Engineer: The site on this SpoIIAA-like protein from Sinomicrobium sets greasy helical side chains beside a loop with polar groups and exposed backbone. How does a 64-residue minibinder satisfy both?

The target is: MPKKIKLDFGYLEFYENYVISEINEGVHMVIEQQDLLLSLCKENFQDRPFGYISHRIYSYSVDPFTYLELEKIDNFIAIAVVVSTTAQRLSSRIEELFCKKPFQFFYNLENARSWIDSTIRTADIPKN

The starting binder is: MKVSTEGDIIKIEMSFEQLEEATKFLLKNYQKQLKKFYAKPIADKVILSFELFGKKYELIVNVN

Co-folded model of the target and the binder:
């Protein structure tokens, strides 16, 4: 059963190896919001590999410089963005320019779940 | 490319390819000077908003 957390600016659902976010209409996502999300991820996943699914049901803005800080988090493996409009898709392509972790777009949540799970399993393969 | 103003905001309409190149240019050359930088999908537009050297900009792509 997923752990659900309501925030002032959105919702999170935590699963075994990934979290799904749904950010509220009109929010401006900056470093303060990202820091809170990352602290909740640290609490839930500790040092285990995890992924992030951004389920973009609503229109909100993102400061893409926040993605530069994500490269410092070794157990954050990948981000999937689930979009429903061309504008969301293209805005996410701008965000991708700032993200050095695996970054992939989807039009439905189930494909994003599958991709995140596969990507985490591949990243968790022992090295010889 | 269409340039206009709204109040003190300089608005520049462009193609998505031009927006990508502008973003890469801004990141490479002005990363530390950019303020209030964000990307926003709204209706049928993508808007990149920022302040640079005391001026406010919106780079706008219409997605039709």
């Amino acid at each position: 059963m997923p752990k659900k957390i309501k925030l002032d600016f959105g919702y999170l659902e935590f699963y075994e190896n990934y979290v799904i976010s749904e950010i509220n209409e009109g929010v401006h996502m900056v470093i303060e919001q990202q820091d809170l999300l990352l602290s909740l991820c640290k609490e839930n996943f500790q040092d285990r590999p995890f992924g992030y699914i951004s389920h973009r049901i609503y229109s909100y803005s993102v400061d893409p410089f926040t993605y530069l800080e994500l490269e410092k988090i070794d157990n954050f493996i990948a981000i999937a963005v689930v979009v429903s409009t061309t504008a969301q898709r293209l805005s996410s392509r701008i965000e991708e320019l700032f993200c050095k972790k695996p970054f992939q777009f989807f039009y439905n949540l189930e494909n994003a779940r599958s991709w995140i799970d596969s990507t985490i399993r591949t990243a968790d393969i022992p090295k010889n | 490319m269409k340039v206009s103003t709204e109040g003190d905001i300089i608005k520049i309409e462009m193609s998505f390819e031009q927006l990508e190149e502008a973003t890469k240019f801004l990141l490479k050359n002005y990363q530390k000077q950019l303020k209030k930088f964000y990307a926003k999908p709204i209706a049928d537009k993508v808007i990149l908003s920022f302040e640079l050297f005391g001026k406010k900009y919106e780079l706008i792509v219409n997605v039709n």

Analyst: We can compare candidates, each against the working design, the best so far. All structures and outcomes here are computed estimates, and none has been measured.

Engineer: What happens with valine in place of Ile42, on the binder's third strand?

Analyst: It is predicted to be neutral. Either side chain only grazes target Ser59, so there seems little to gain or lose. Isoleucine stays.

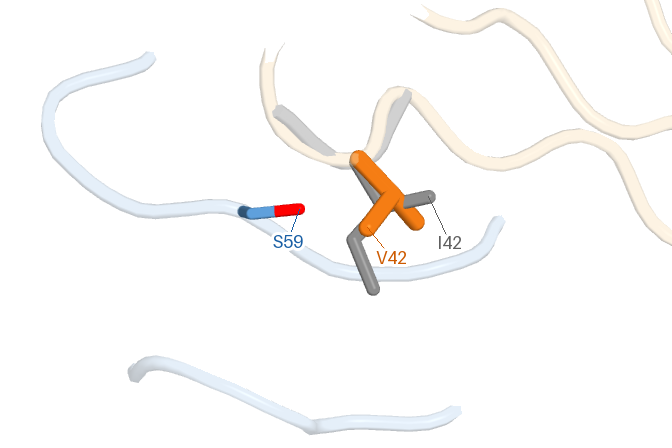
Valine (orange) in place of Ile42 (gray), with target Ser59 in blue. Throughout, dashed lines are the polar contacts of just the one model drawn; the description keeps to bonds found in a majority of the models.

Engineer: And lysine in place of Tyr38, on the same strand?

Analyst: That ranks better, and Lys38 enters the working design. Both residues lie against target His28 and Ser61, so the contacts don't explain the gain. A flexible, charged side chain may suit this polar loop better than a ring does.

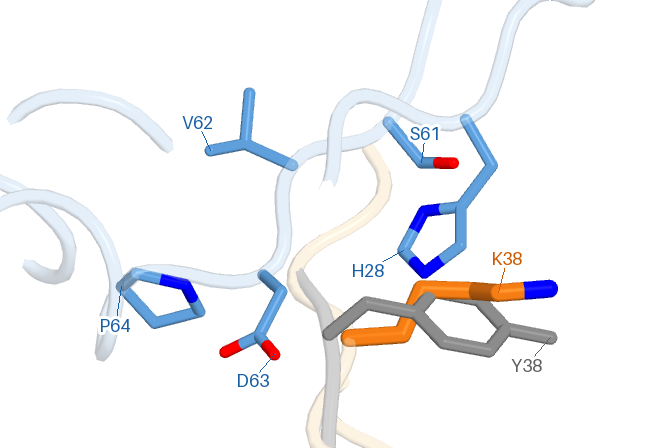
Lysine in place of Tyr38, with target His28 and Ser61 through Pro64.

Engineer: What about arginine in place of Gln31, in the first helix?

Analyst: Predicted affinity is about the same, so glutamine remains. Each meets target Phe65, and the added charge finds no new partner.

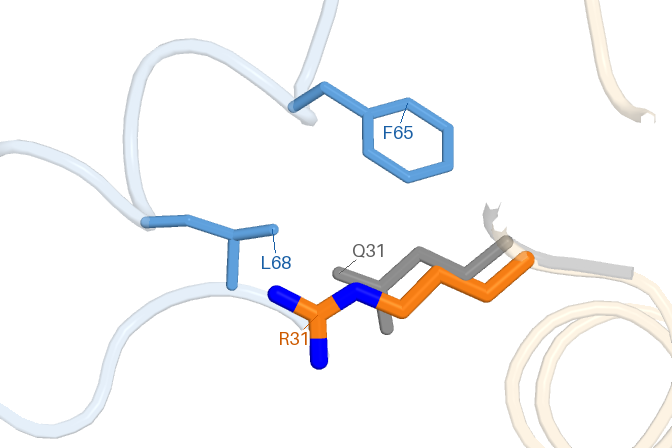
Arginine in place of Gln31, with target Phe65 and Leu68.

Engineer: How does tryptophan in place of Phe37, in a binder loop, fare?

Analyst: It ranks worse and is dropped. Tryptophan still covers target Pro64, Phe65 and Phe98. Binder Leu48 gains contact with target Ile94, but binder Leu34 loses target Phe65. The larger ring may crowd its neighbours.

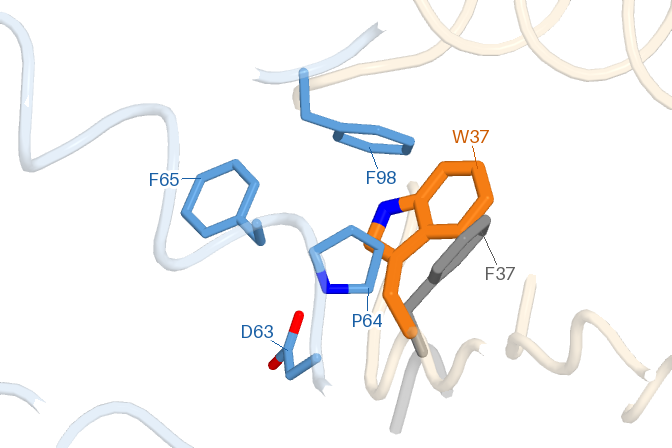
Tryptophan in place of Phe37, with target Pro64, Phe65 and Phe98.

Engineer: Alanine in place of Val63, in the loop at the binder's end?

Analyst: The ranking hardly moves, and valine is retained. Alanine reaches target Thr86 and Ala87 just as valine does, suggesting that a methyl group is enough here.

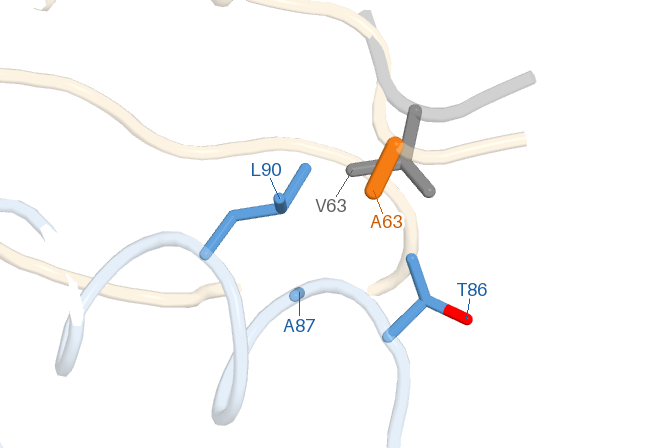
Alanine in place of Val63, with target Thr86, Ala87 and Leu90.

Engineer: What does serine in place of Thr23 do in the first helix?

Analyst: It is predicted to be neutral. Threonine rests against target Leu97 and Phe98, whereas serine, a methyl smaller, only brushes them and Ile94. Binder Val63 picks up target Leu90, which may compensate. Thr23 stays.

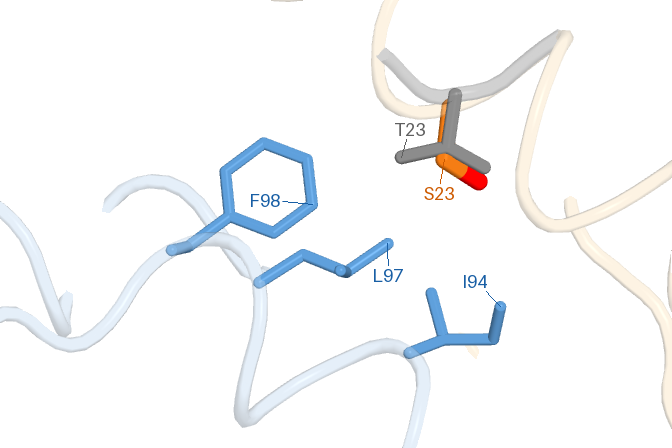
Serine in place of Thr23, with target Ile94, Leu97 and Phe98.

Engineer: And proline in place of Leu19, in that helix?

Analyst: Predicted affinity is far lower, so leucine is kept. Leucine sits against target Ile94, which proline scarcely reaches. Binder Phe16 trades target Ile94 for Thr86, binder Leu27 leaves target Phe65, and binder Ala39 loses its backbone hydrogen bond to target Val62. New contacts from binder Phe37 and Ala39 to target Ile94 don't rescue it. Proline lacks the amide hydrogen a helix needs, so it probably distorts the helix and shifts the wider interface.

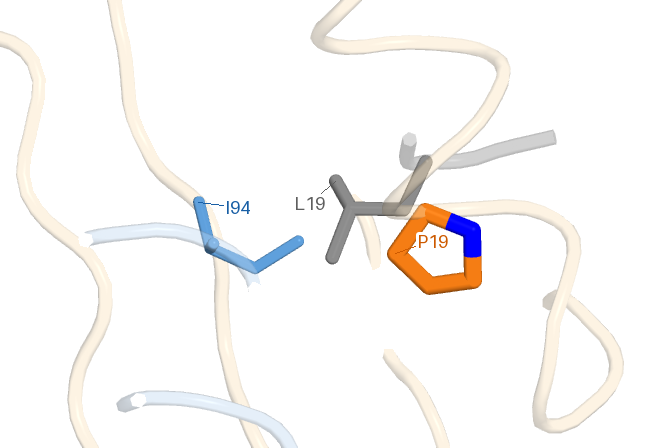
Proline in place of Leu19, with target Ile94.

Engineer: What about leucine in place of Phe37?

Analyst: This mutation is predicted to be beneficial and is carried forward. Leucine keeps the ring's contacts with target Pro64, Phe65 and Phe98, although binder Leu27 loses target Phe65. No new contact explains the gain, but a smaller, branched side chain may fit more easily among those rings.

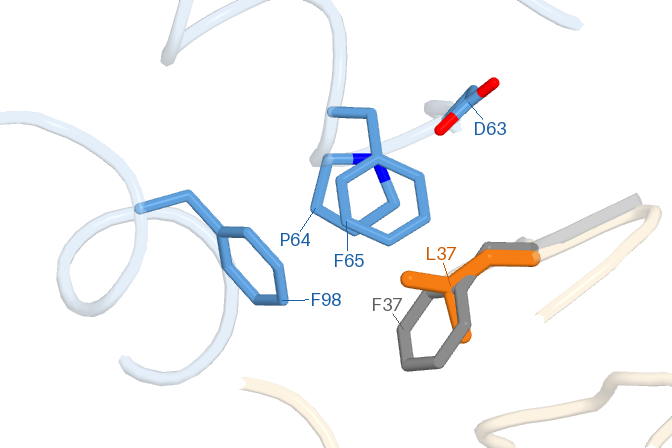
Leucine in place of Phe37, with target Pro64, Phe65 and Phe98.

Engineer: Threonine in place of Lys38?

Analyst: It ranks level with the working design, which keeps lysine. Threonine holds on to target His28 and gives up Ser61, so that second contact appears dispensable.

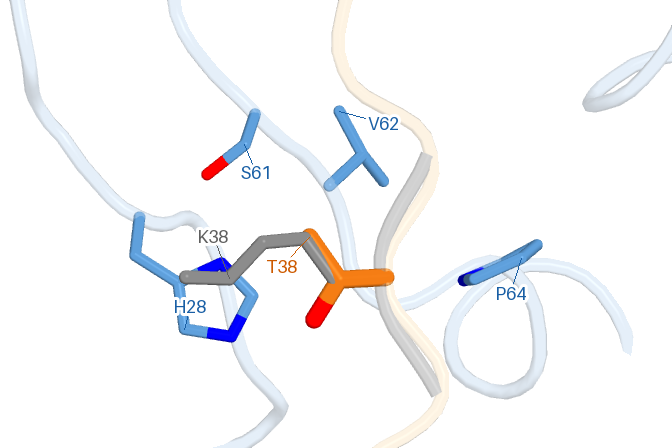
Threonine in place of Lys38, with target His28, Ser61, Val62 and Pro64.

Engineer: How about methionine in place of Phe16, in the first helix?

Analyst: Predicted affinity is essentially unchanged, and phenylalanine remains. Both lie across target Leu90, Arg93 and Ile94, so this surface doesn't seem to require an aromatic ring.

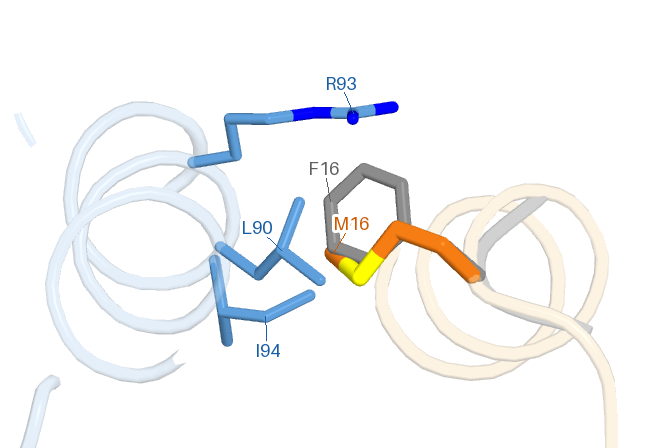
Methionine in place of Phe16, with target Leu90, Arg93 and Ile94.

Engineer: What of leucine in place of Ala39 together with glutamine in place of Lys40, on the third strand?

Analyst: The pair ranks better, and both join the working design. Leu39 preserves alanine's backbone hydrogen bond to target Val62 and adds packing against target Val62, Pro64, Ser91, Ile94 and Glu95. Gln40 touches target Ser61, as lysine does. Elsewhere, binder Glu20 gains target Ile94 and binder Val46 loses target Leu90. Filling the space between the target's loop and helix is a plausible cause, though this candidate can't separate the two mutations.

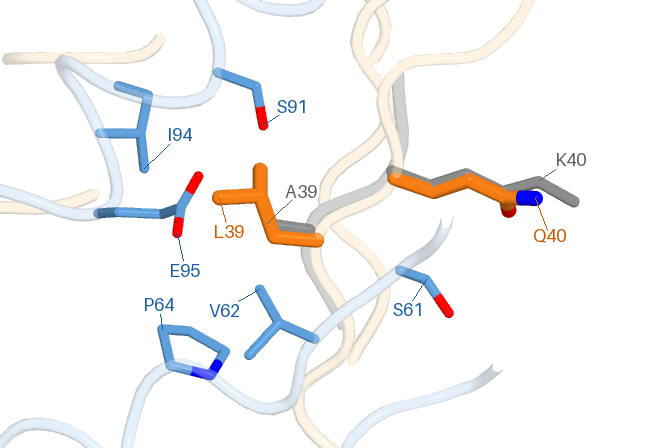
Leucine in place of Ala39 and glutamine in place of Lys40, with target Ser61, Val62, Pro64, Ser91, Ile94 and Glu95.

Engineer: And tyrosine in place of Leu37?

Analyst: That is predicted to be deleterious, so leucine stays. Tyrosine meets the same target Pro64, Phe65 and Phe98, and binder Leu27 even regains target Phe65. The contacts don't account for the loss, but the results for phenylalanine, tryptophan and tyrosine together suggest that aromatic bulk fits less well here.

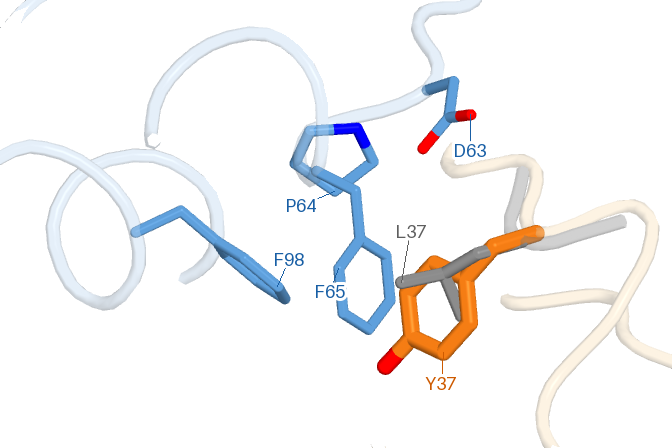
Tyrosine in place of Leu37, with target Pro64, Phe65 and Phe98.

Engineer: Serine in place of Leu39?

Analyst: It ranks worse and is set aside. Serine keeps the backbone bond to target Val62 and adds a hydrogen bond to target Ser91, but leucine's packing disappears. Binder Val46 recovers target Leu90, while binder Glu20 loses target Ile94. With Gln40 unchanged, this points to the side chain at 39 mattering, and to nonpolar filling being worth more than the new bond.

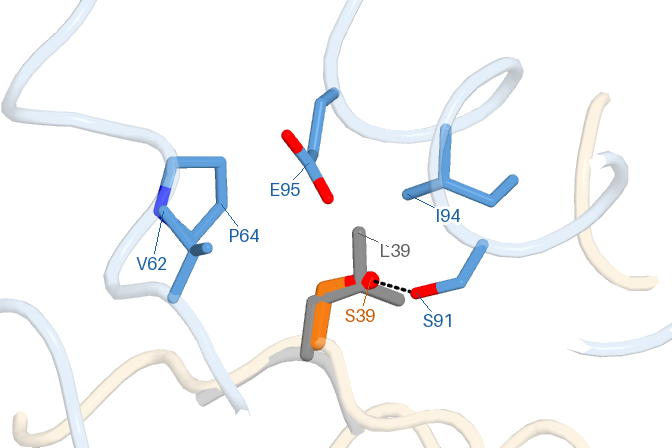
Serine in place of Leu39, with target Val62, Pro64, Ser91, Ile94 and Glu95.

Engineer: What happens with aspartate in place of Phe16 plus methionine in place of Val63?

Analyst: Together they are predicted to be neutral, and neither is adopted. Asp16 keeps target Leu90, loses Ile94 and replaces packing against Arg93 with a salt bridge. Met63, like valine, contacts target Thr86, Ala87 and Leu90. Binder Thr23 gains target Ile94, binder Val46 and Val61 gain target Leu90, and Val46 loses target Ser91. Gains and losses may cancel, but the individual effects are unresolved.

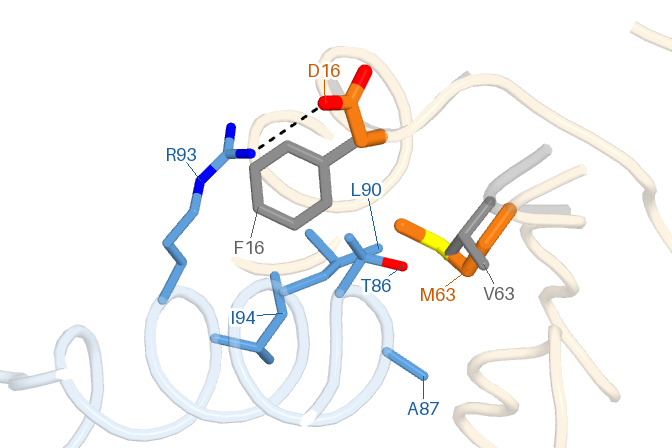
Aspartate in place of Phe16 and methionine in place of Val63, with target Thr86, Ala87, Leu90, Arg93 and Ile94.

Engineer: How does leucine in place of Lys38 fare?

Analyst: It ranks far worse, and lysine is retained. Lysine lies against target His28 and Ser61, whereas the leucine variant can't be placed reliably on the target, so its contacts are unknown. Tyrosine, lysine and threonine all carry a polar group, which hints that this position needs one.

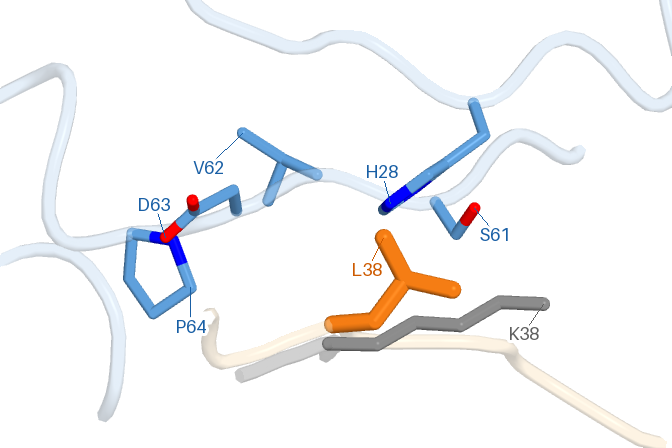
Leucine in place of Lys38, laid onto the earlier design's pose, with target His28 and Ser61 through Pro64.

Engineer: And asparagine in place of Lys24, in the first helix?

Analyst: The candidate ranks about the same, leaving lysine in place. Both touch target Leu97, so the positive charge seems unimportant.

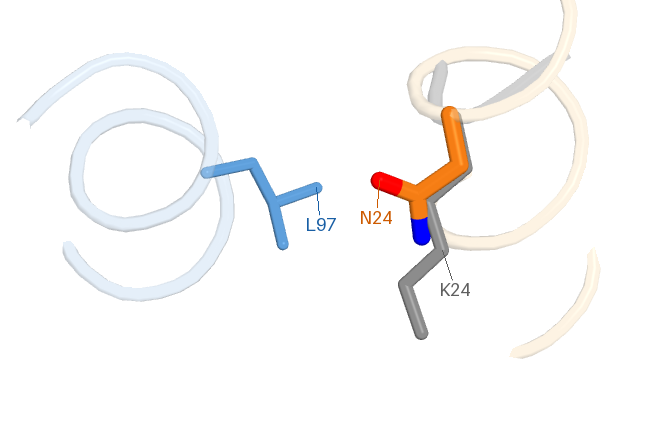
Asparagine in place of Lys24, with target Leu97.

Engineer: Which design ranks best overall?

Analyst: The one carrying Leu37, Lys38, Leu39 and Gln40. It ranks far better than the start, and its interface is predicted with confidence.

Its sequence is: MKVSTEGDIIKIEMSFEQLEEATKFLLKNYQKQLKKLKLQPIADKVILSFELFGKKYELIVNVN

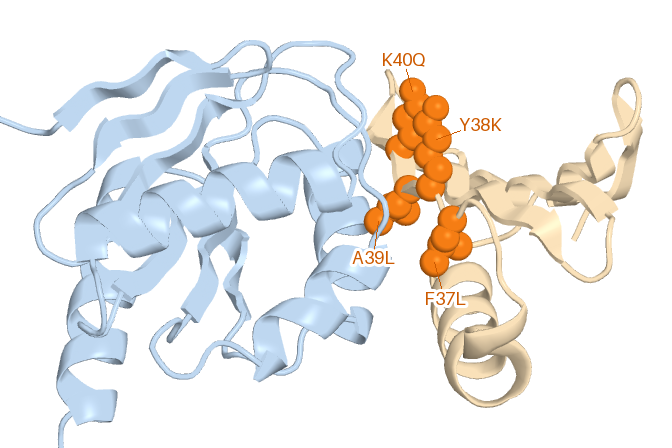
The final complex, with the target pale blue, the binder pale orange and side chains that differ from the start as orange spheres.

Engineer: So what does this target want from a binder?

Analyst: The predictions favor a strand hydrogen-bonded to the target's loop, from binder Leu39 to target Val62 and from binder Pro41 to target Ser59. Around those bonds, they favor leucine over aromatics at binder position 37, a polar side chain such as lysine or threonine at 38, and leucine at 39 to span the target's loop and helix.

The binder's first helix covers the target's nonpolar face from Leu90 to Phe98, with binder Leu19 against target Ile94 and binder Glu20 in a salt bridge with target Arg93. Binder positions 16, 23, 24, 31, 42 and 63 tolerate the substitutions tried. The predictions argue against proline at 19, bulky rings at 37, leucine at 38 and a small polar residue such as serine at 39.